# Substitutions in a nanobody against a thioredoxin family protein

Target, a thioredoxin family protein from a Cyclobacteriaceae bacterium: MEELNSENYTHAILAKEKPAVVMVKASWCSNCKAMMPVYEKVSEDLDDDANFFYLTVDDNEQLIRSLKIMGVPTTLFYRHGTLVNKKLGKLTAKSISKAIKPLISLSESEARNKEYRSLLSRLFGKK

Starting nanobody (VHH): QVQLQESGGGSVQAGGSLRLSCVASGSTSSIFLMDWYRQAPGKQRELVAGISRSGSTTYGDFVKGRFTISRDNAKNTVYLQMDSLKPEDTAVYYCAAMARLPGGRIPEYWGHGTQVTVSS

Predicted structure:
């Protein structure tokens, strides 16, 4: 499982054949430590369905700011370079699998139409 | 929590210089990133510069070497030295900080802003 940084992030999320999944974690985060074994198991079990990565806050502060990460762990779900879903908190294997399955068949235009917006953006962006 | 107070804004002629300061107070040991943002009327807020606790820096593309961010950890203060100012640099400049808190939280704090006006 590959660690991401500002130099390889874009290439990773532009994967053409499969969704990209990124777990954002930090060394000071107990829930991240608890989730990591679950995430590693899922990455092995679903290797054919998605590419799995992790990003550590500790060495990537400006990237974390640009991704608007407000807590850890946070799991990001990409298709065709578009962020489709973002889940804050410790996840189960089932939750991760359910988030991946709808992404597999998305076209590039469908993924763009499903681009993630924060809850506040969805609530205040409506008329 | 964390409070941020900007100072050093003002009016200057094109080609001139200003130095902005941002003093952090409160729970400052939790801060791992401090940034300067700016917002001109009718435009979106944009990153000017950022500096991490270790001293690593980032600049917005429009800066092109004209601005320098620096930090005095002993004073919990971040500076923005702005040189070769242009009228398009006219904006309210905001200090921002990201902190780490128990439970995996990464809150964001903002100052009130300081006006910079550059006359042609």
């Amino acid at each position: 499982m590959e660690e991401l940084n500002s130099e390889n992030y874009t290439h990773a999320i532009l994967a053409k054949e499969k969704p990209a999944v990124v777990m954002v974690k930090a060394s000071w985060c107990s829930n991240c430590k608890a989730m990591m074994p679950v995430y590693e198991k899922v990455s092995e079990d679903l290797d054919d369905d998605a590419n799995f990565f992790y990003l550590t806050v500790d060495d990537n502060e400006q990237l974390i700011r640009s991704l608007k990460i407000m807590g850890v762990p946070t799991t990001l779900f990409y298709r065709h370079g578009t962020l489709v879903n973002k889940k804050l908190g410790k996840l189960t294997a089932k939750s991760i699998s359910k988030a991946i399955k709808p992404l597999i068949s998305l076209s590039e235009s469908e993924a763009r139409n499903k681009e993630y917006r924060s809850l506040l953006s969805r609530l205040f962006g409506k008329k | 929590q964390v409070q941020l107070q900007e100072s050093g804004g003002g009016s200057v002629q094109a080609g001139g210089s200003l130095r902005l300061s941002c003093v952090a107070s409160g729970s400052t040991s939790s801060i791992f990133l401090m940034d300067w943002y700016r917002q001109a009327p009718g435009k979106q807020r944009e990153l000017v510069a950022g500096i991490s606790r270790s001293g690593s820096t980032t600049y917005g593309d429009f800066v092109k070497g004209r601005f320098t961010i620096s930090r005095d950890n002993a004073k919990n203060t971040v500076y923005l030295q702005m040189d070769s100012l242009k009228p398009e640099d006219t904006a309210v400049y905001y200090c921002a900080a990201m902190a780490r808190l128990p439970g995996g939280r990464i809150p964001e704090y903002w100052g009130h802003g300081t006006q910079v006006t550059v006359s042609s």

Residues are numbered sequentially along each chain, not by an antibody scheme. All structures and binding effects described here were computed, not measured.

## The site

The starting nanobody spanned a helical patch of the target (Glu61, Gln62, Arg65) and nearby loops (Trp28, Val57, Met70 to Val72). In CDR1, Phe32 lay against Val57 and Glu61, Leu33 lay against Glu61 and Arg65, and Asp35 formed a salt bridge with Arg65. In CDR2, Ser52 met Glu61, while Ser56 and Thr58 engaged Gln62. In CDR3, Met98 rested on Arg65, Arg100 on Trp28, and Ile106 on Trp28, Met70 and Gly71. The binder's Gly104 and Ile106 made main-chain hydrogen bonds to Val72 and Met70, respectively.

Each trial altered the reference, meaning the best design so far, initially the starting nanobody. Substituted residues always belong to the binder.

## Trial 1: Leu33Trp/Ala96Gly

In silico, the Leu33Trp/Ala96Gly variant's affinity fell far below the reference's. Leu33 had fitted against target Glu61 and Arg65, whereas Ala96 in CDR3 had no stable contact. The variant could not be placed reliably. Tryptophan may have crowded the helix, or glycine loosened the loop's base.

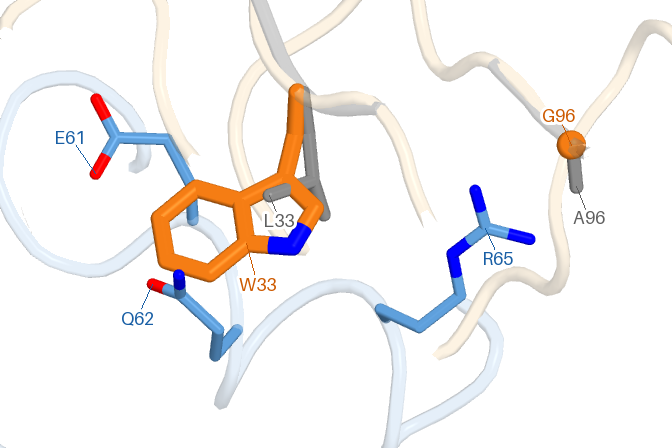
Leu33Trp/Ala96Gly laid onto the earlier pose near Glu61, Gln62 and Arg65, with old side chains gray, new ones orange and target residues blue. These views use one predicted model apiece and draw its polar contacts as dashes; the text goes by what most predictions agree on, which may be fewer bonds.

## Trial 2: Ala96Tyr

With Ala96Tyr in place, the binder was predicted to bind better. Tyrosine just reached target Arg65, which alanine had not steadily contacted. Aromatic rings pair well with arginine, though so light a touch may not explain the whole gain. This variant became the reference.

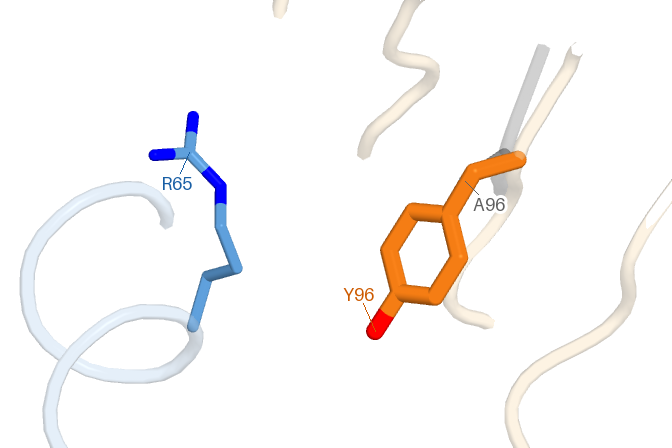
Ala96Tyr beside target Arg65.

## Trial 3: Ser52Ile/Arg100Lys

Next to the reference, Ser52Ile/Arg100Lys bound worse in the prediction. Ile52 still met target Glu61 and Lys100 still met Trp28. However, binder Ser56 lost its backbone hydrogen bond to Gln62, Phe32 left Val57, and framework Leu47 left Arg65. Although Ile106 gained Val57, the losses suggested a less favorable seating, attributable to neither substitution alone.

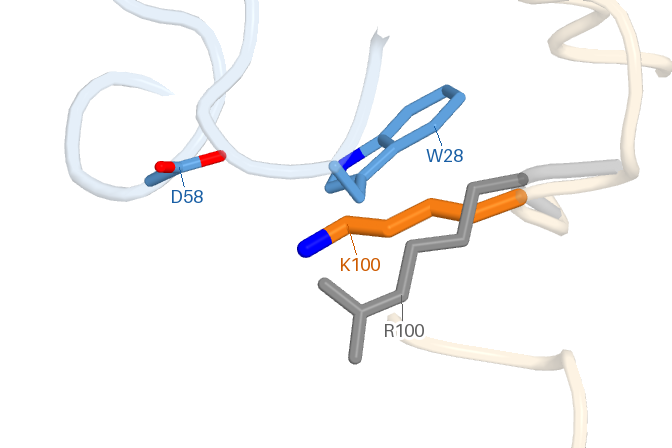
Arg100Lys with target Trp28 and Asp58.

## Trial 4: Leu33Val/Glu108Val

If tested, Leu33Val/Glu108Val would be expected to fall far behind the reference. Leu33 had lain against target Arg65, and CDR3 Glu108 against Met70. No dependable pose emerged for the variant. The shorter valines may have fallen short of both partners.

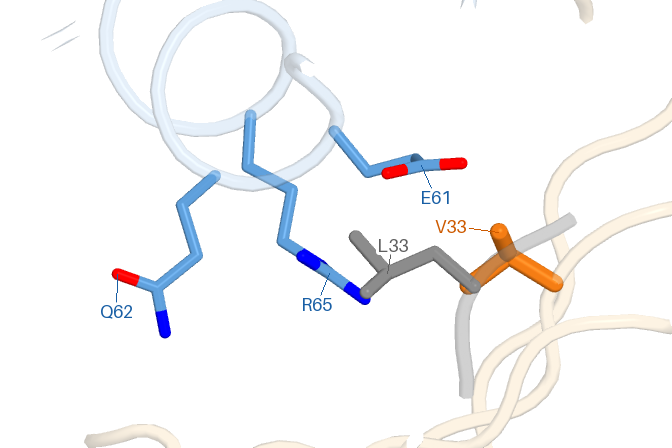
Leu33Val with target Glu61, Gln62 and Arg65.

## Trial 5: Gly103Lys

Weaker binding was computed for Gly103Lys. This CDR3 position only grazed target Val72 before and after, so contacts did not explain the decline. Glycine may allow a turn that presents the neighboring Gly104 backbone to the target.

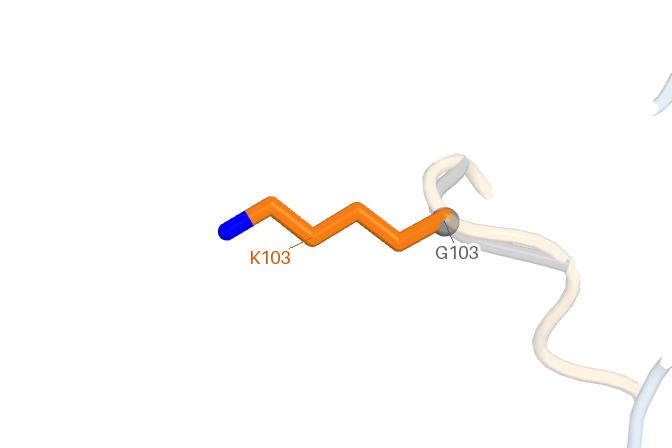
Gly103Lys, with no target residue close enough to draw.

## Trial 6: Gly50His

The modelled affinity of Gly50His declined relative to the reference. In CDR2, histidine pressed against target Gln62, which glycine had only brushed. Binder Arg100 gained a salt bridge to target Asp58, and Ile106 reached Val57. But Leu33 and Leu47 came off Arg65, and the Ser56 bond to Gln62 disappeared. The added bulk probably displaced useful contacts along the helix.

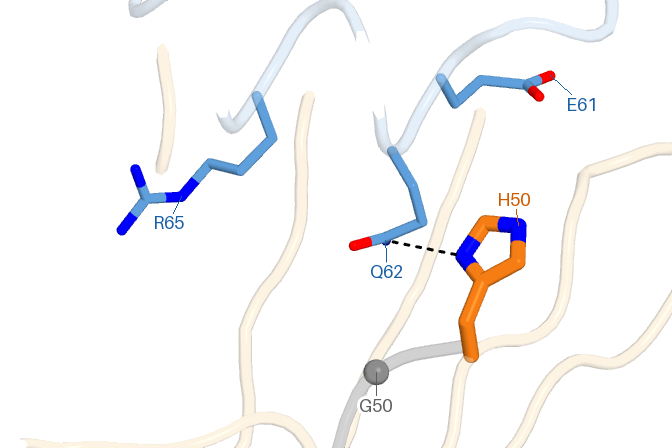
Gly50His with target Glu61, Gln62 and Arg65.

## Trial 7: Tyr96Pro/Arg100Gln

With Tyr96Pro/Arg100Gln, the binder was predicted to bind far worse. Tyr96 had skimmed target Arg65 and Arg100 had rested on Trp28, but the variant's placement was too uncertain to read. Proline, lacking a backbone NH, could have disrupted the strand entering CDR3, although its effect was not isolated.

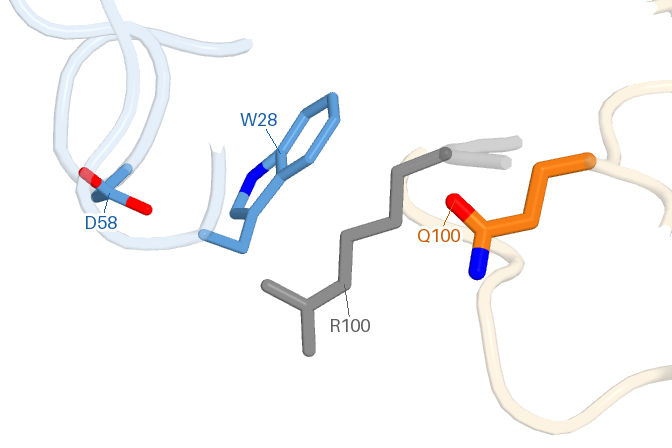
Arg100Gln laid onto the earlier pose near target Trp28 and Asp58.

## Trial 8: Phe32Leu

Compared with the reference, Phe32Leu bound better in the model. Phenylalanine had packed against target Val57 and Glu61, whereas leucine only brushed these and Trp28. Binder Met98 gained Glu61 and Ile64, while Glu108 left Met70. The smaller side chain may have let CDR3 settle against the helix. This variant became the reference, retaining Tyr96.

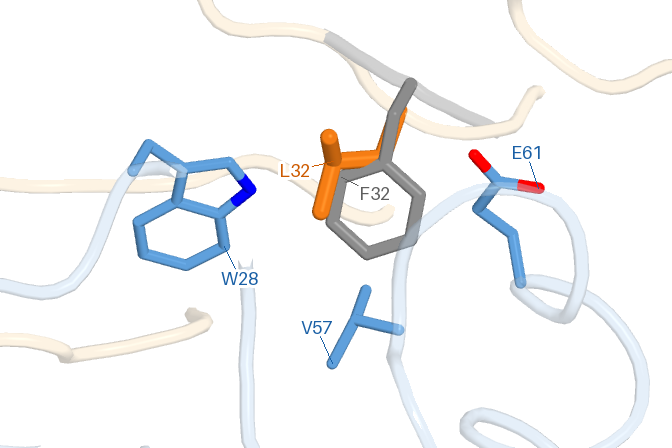
Phe32Leu with target Trp28, Val57 and Glu61.

## Trial 9: Ser52Leu/Arg100Leu

Ser52Leu/Arg100Leu was expected to trail the reference by a wide margin. Leu100 kept target Trp28, but Leu52 only grazed Glu61 and Gln62, where serine had sat against Glu61. Binder Leu32 gained Glu61, while Leu33 and Ser56 lost their Gln62 contacts and Leu47 lost Arg65. As in trial 3, a larger residue at 52 accompanied losses along the helix, but position 100 had again changed too.

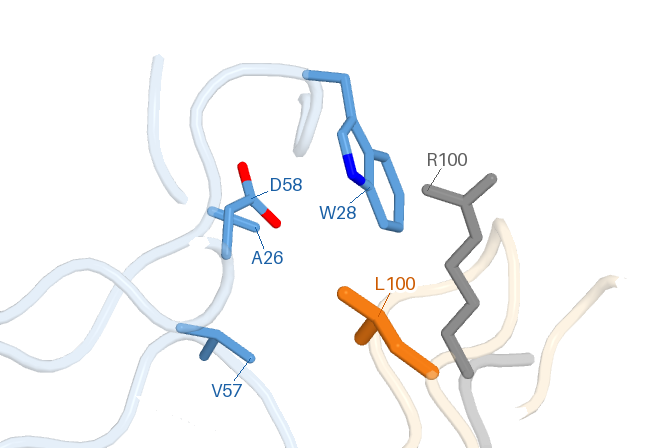
Arg100Leu with target Ala26, Trp28, Val57 and Asp58.

## Trial 10: Arg100Ile

Essentially unaltered binding was computed for Arg100Ile. Isoleucine kept target Trp28 and added Val57. Binder Leu32 gained Val57 and Glu61, while Ile106 lost Trp28 and Leu47 lost Arg65. A positive charge therefore seemed dispensable here, with nonpolar contact sufficing. The reference kept Arg100.

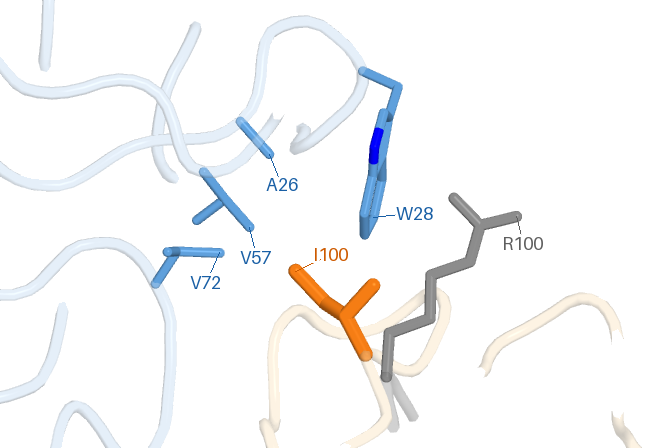
Arg100Ile with target Ala26, Trp28, Val57 and Val72.

## Trial 11: Ile51Trp/Ile106Val

In silico, Ile51Trp/Ile106Val lost much affinity relative to the reference. Ile51 in CDR2 had only skimmed target Gln62, whereas Ile106 had nestled against Trp28, Met70 and Gly71. No reliable complex was obtained. Valine may have underfilled that space, or tryptophan distorted CDR2.

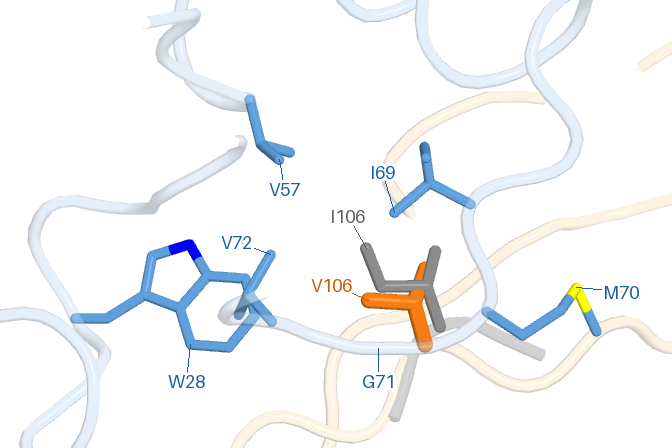
Ile106Val with target Trp28, Val57 and Ile69 to Val72.

## Trial 12: Tyr96Ser/Met98Leu

With Tyr96Ser/Met98Leu in place, the binder was predicted to bind better. Tyr96, by then packed against target Arg65, gave way to a serine that hydrogen-bonded to it. Leu98 kept Arg65 but gave up methionine's contacts with Glu61 and Ile64.

Binder Asp35 gained a hydrogen bond to Gln62, framework Tyr37 met Arg65, and Leu47 moved from Arg65 to Gln62. Ser52 lost Glu61, and Ser56 lost its bond to Gln62. Together, the smaller residues may have let the helix's polar side chains find better partners. Both joined Leu32 in the new reference.

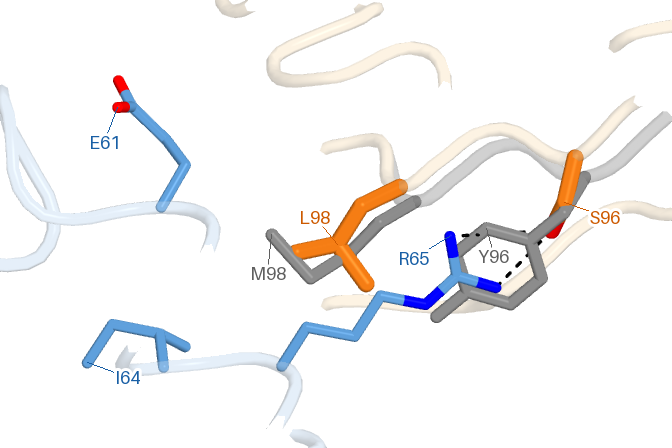
Tyr96Ser/Met98Leu with target Glu61, Ile64 and Arg65.

## Trial 13: Ile106Tyr

Next to the reference, Ile106Tyr bound far worse in the prediction. Tyrosine kept isoleucine's contacts, including the main-chain bond to target Met70, and added Val57 and Val72. Binder Leu32 also gained Glu61. These additions did not explain the drop, though a large ring with a polar hydroxyl may fit this mostly nonpolar recess poorly.

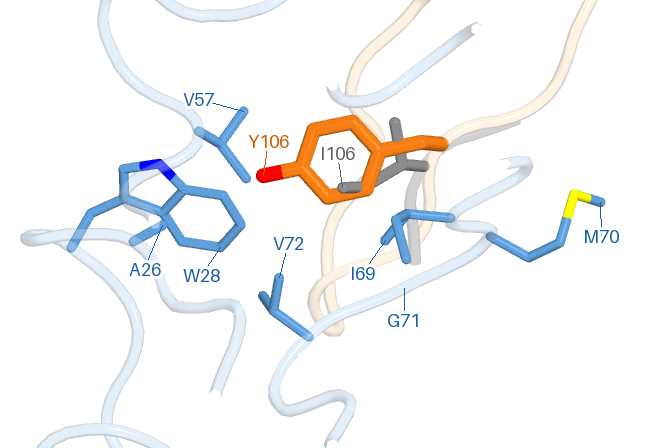
Ile106Tyr with target Ala26, Trp28, Val57 and Ile69 to Val72.

## Trial 14: Gly50Thr

If tested, Gly50Thr would be expected to come out behind the reference. Threonine packed against and hydrogen-bonded to target Gln62, which glycine had scarcely reached. However, binder Asp35 lost its own bond to Gln62, and Leu33 lost Gln62 and Arg65. Like histidine, threonine apparently gained its contact at its neighbors' expense.

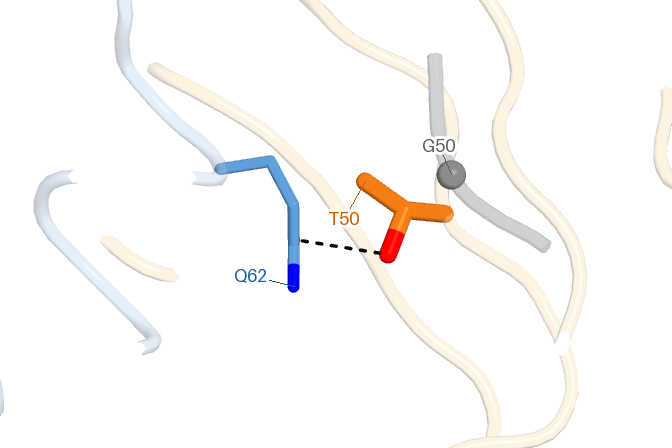
Gly50Thr beside target Gln62.

## Trial 15: Arg100His/Ile106Lys

Much weaker binding was computed for Arg100His/Ile106Lys. Both original residues had rested on target Trp28, with Ile106 also holding Met70 and Gly71, and the variant had no trustworthy pose. Burying lysine's charge there would plausibly be costly, but histidine may also have contributed.

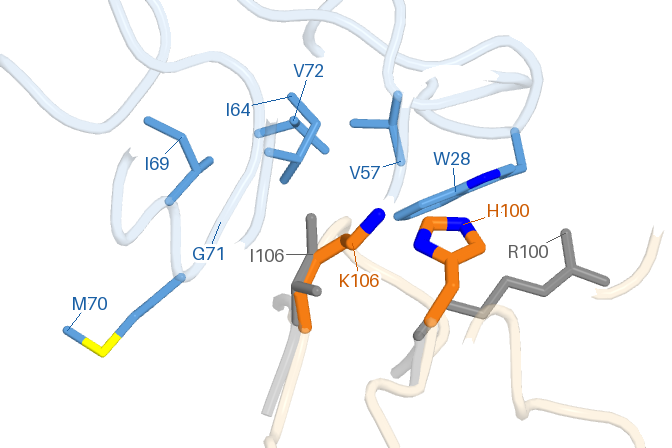
Arg100His/Ile106Lys laid onto the earlier pose near target Trp28, Val57, Ile64 and Ile69 to Val72.

## Trial 16: Leu101Phe

The modelled affinity of Leu101Phe was on par with the reference. In CDR3, leucine had only grazed target Trp28, and phenylalanine made no lasting contact, suggesting a peripheral position. The reference kept Leu101.

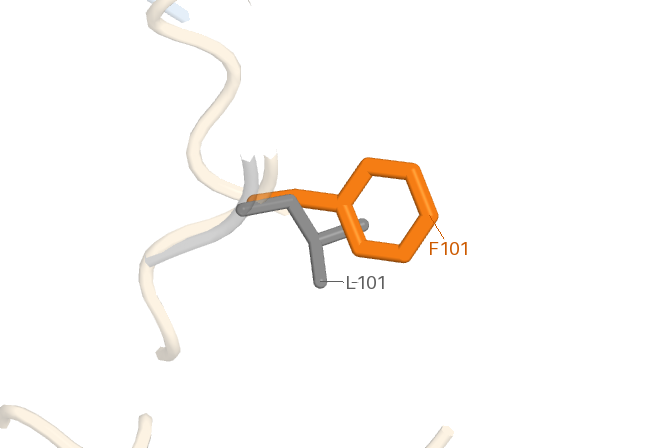
Leu101Phe, with no target residue near enough to show.

## Trial 17: Leu33Pro

With Leu33Pro, the binder was predicted to bind far worse. Leucine had spanned target Glu61, Gln62 and Arg65, whereas proline reached only Glu61. A new hydrogen bond from binder Tyr37 to Arg65 did not compensate. Proline probably lacked the necessary reach and may also have strained CDR1.

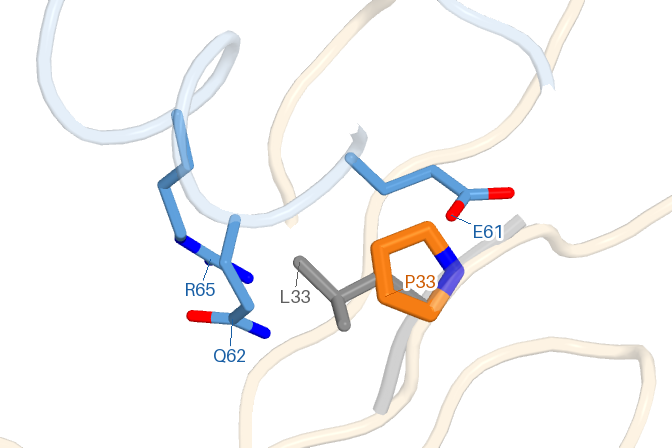
Leu33Pro with target Glu61, Gln62 and Arg65.

## The best design

The best design came from trial 12 and differed from the start by Phe32Leu/Ala96Ser/Met98Leu. It had a confidently modelled interface and was predicted to bind far better than the starting nanobody.

Its sequence: QVQLQESGGGSVQAGGSLRLSCVASGSTSSILLMDWYRQAPGKQRELVAGISRSGSTTYGDFVKGRFTISRDNAKNTVYLQMDSLKPEDTAVYYCSALARLPGGRIPEYWGHGTQVTVSS

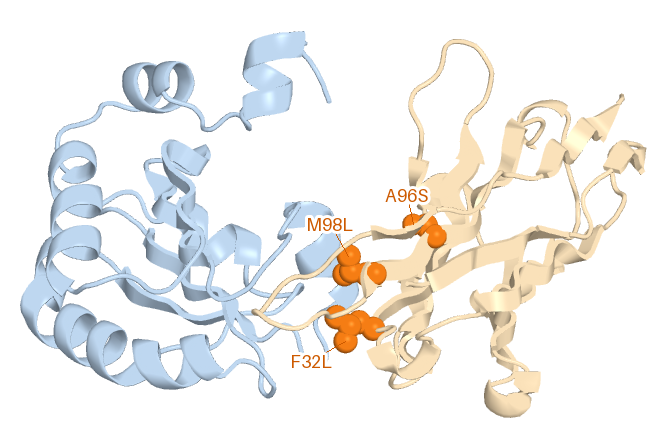
The whole complex, with the target pale blue, the binder pale orange and side chains that differ from the start as orange spheres.

## What this target wants from a binder

On the helix, the predictions favored surrounding target Arg65 with complementary side chains: acidic Asp35 and Glu108 for salt bridges, a small hydroxyl at Ser96, and packing from Leu33, Tyr37 and Leu98. The advantage of Ser96 and Leu98 was shown only as a pair. Target Gln62 took a hydrogen bond from Asp35 and packing from the binder's Leu33, Leu47 and Thr58. Leucine was preferred to phenylalanine at 32, and glycine to histidine or threonine at 50.

At the loops, the predictions favored a medium-sized aliphatic Ile106 against target Trp28, Met70 and Gly71, with main-chain bonds to Met70 and Val72. Position 100 covered Trp28 with either arginine or isoleucine, and position 101 tolerated phenylalanine.

They argued against proline at 33, tyrosine at 106 and lysine at 103. Other replacements at 33 and 106, and bulkier residues at 52, also fared poorly, though only in paired substitutions. Added contacts alone did not ensure better predicted binding, particularly when they displaced the partners of Gln62 and Arg65.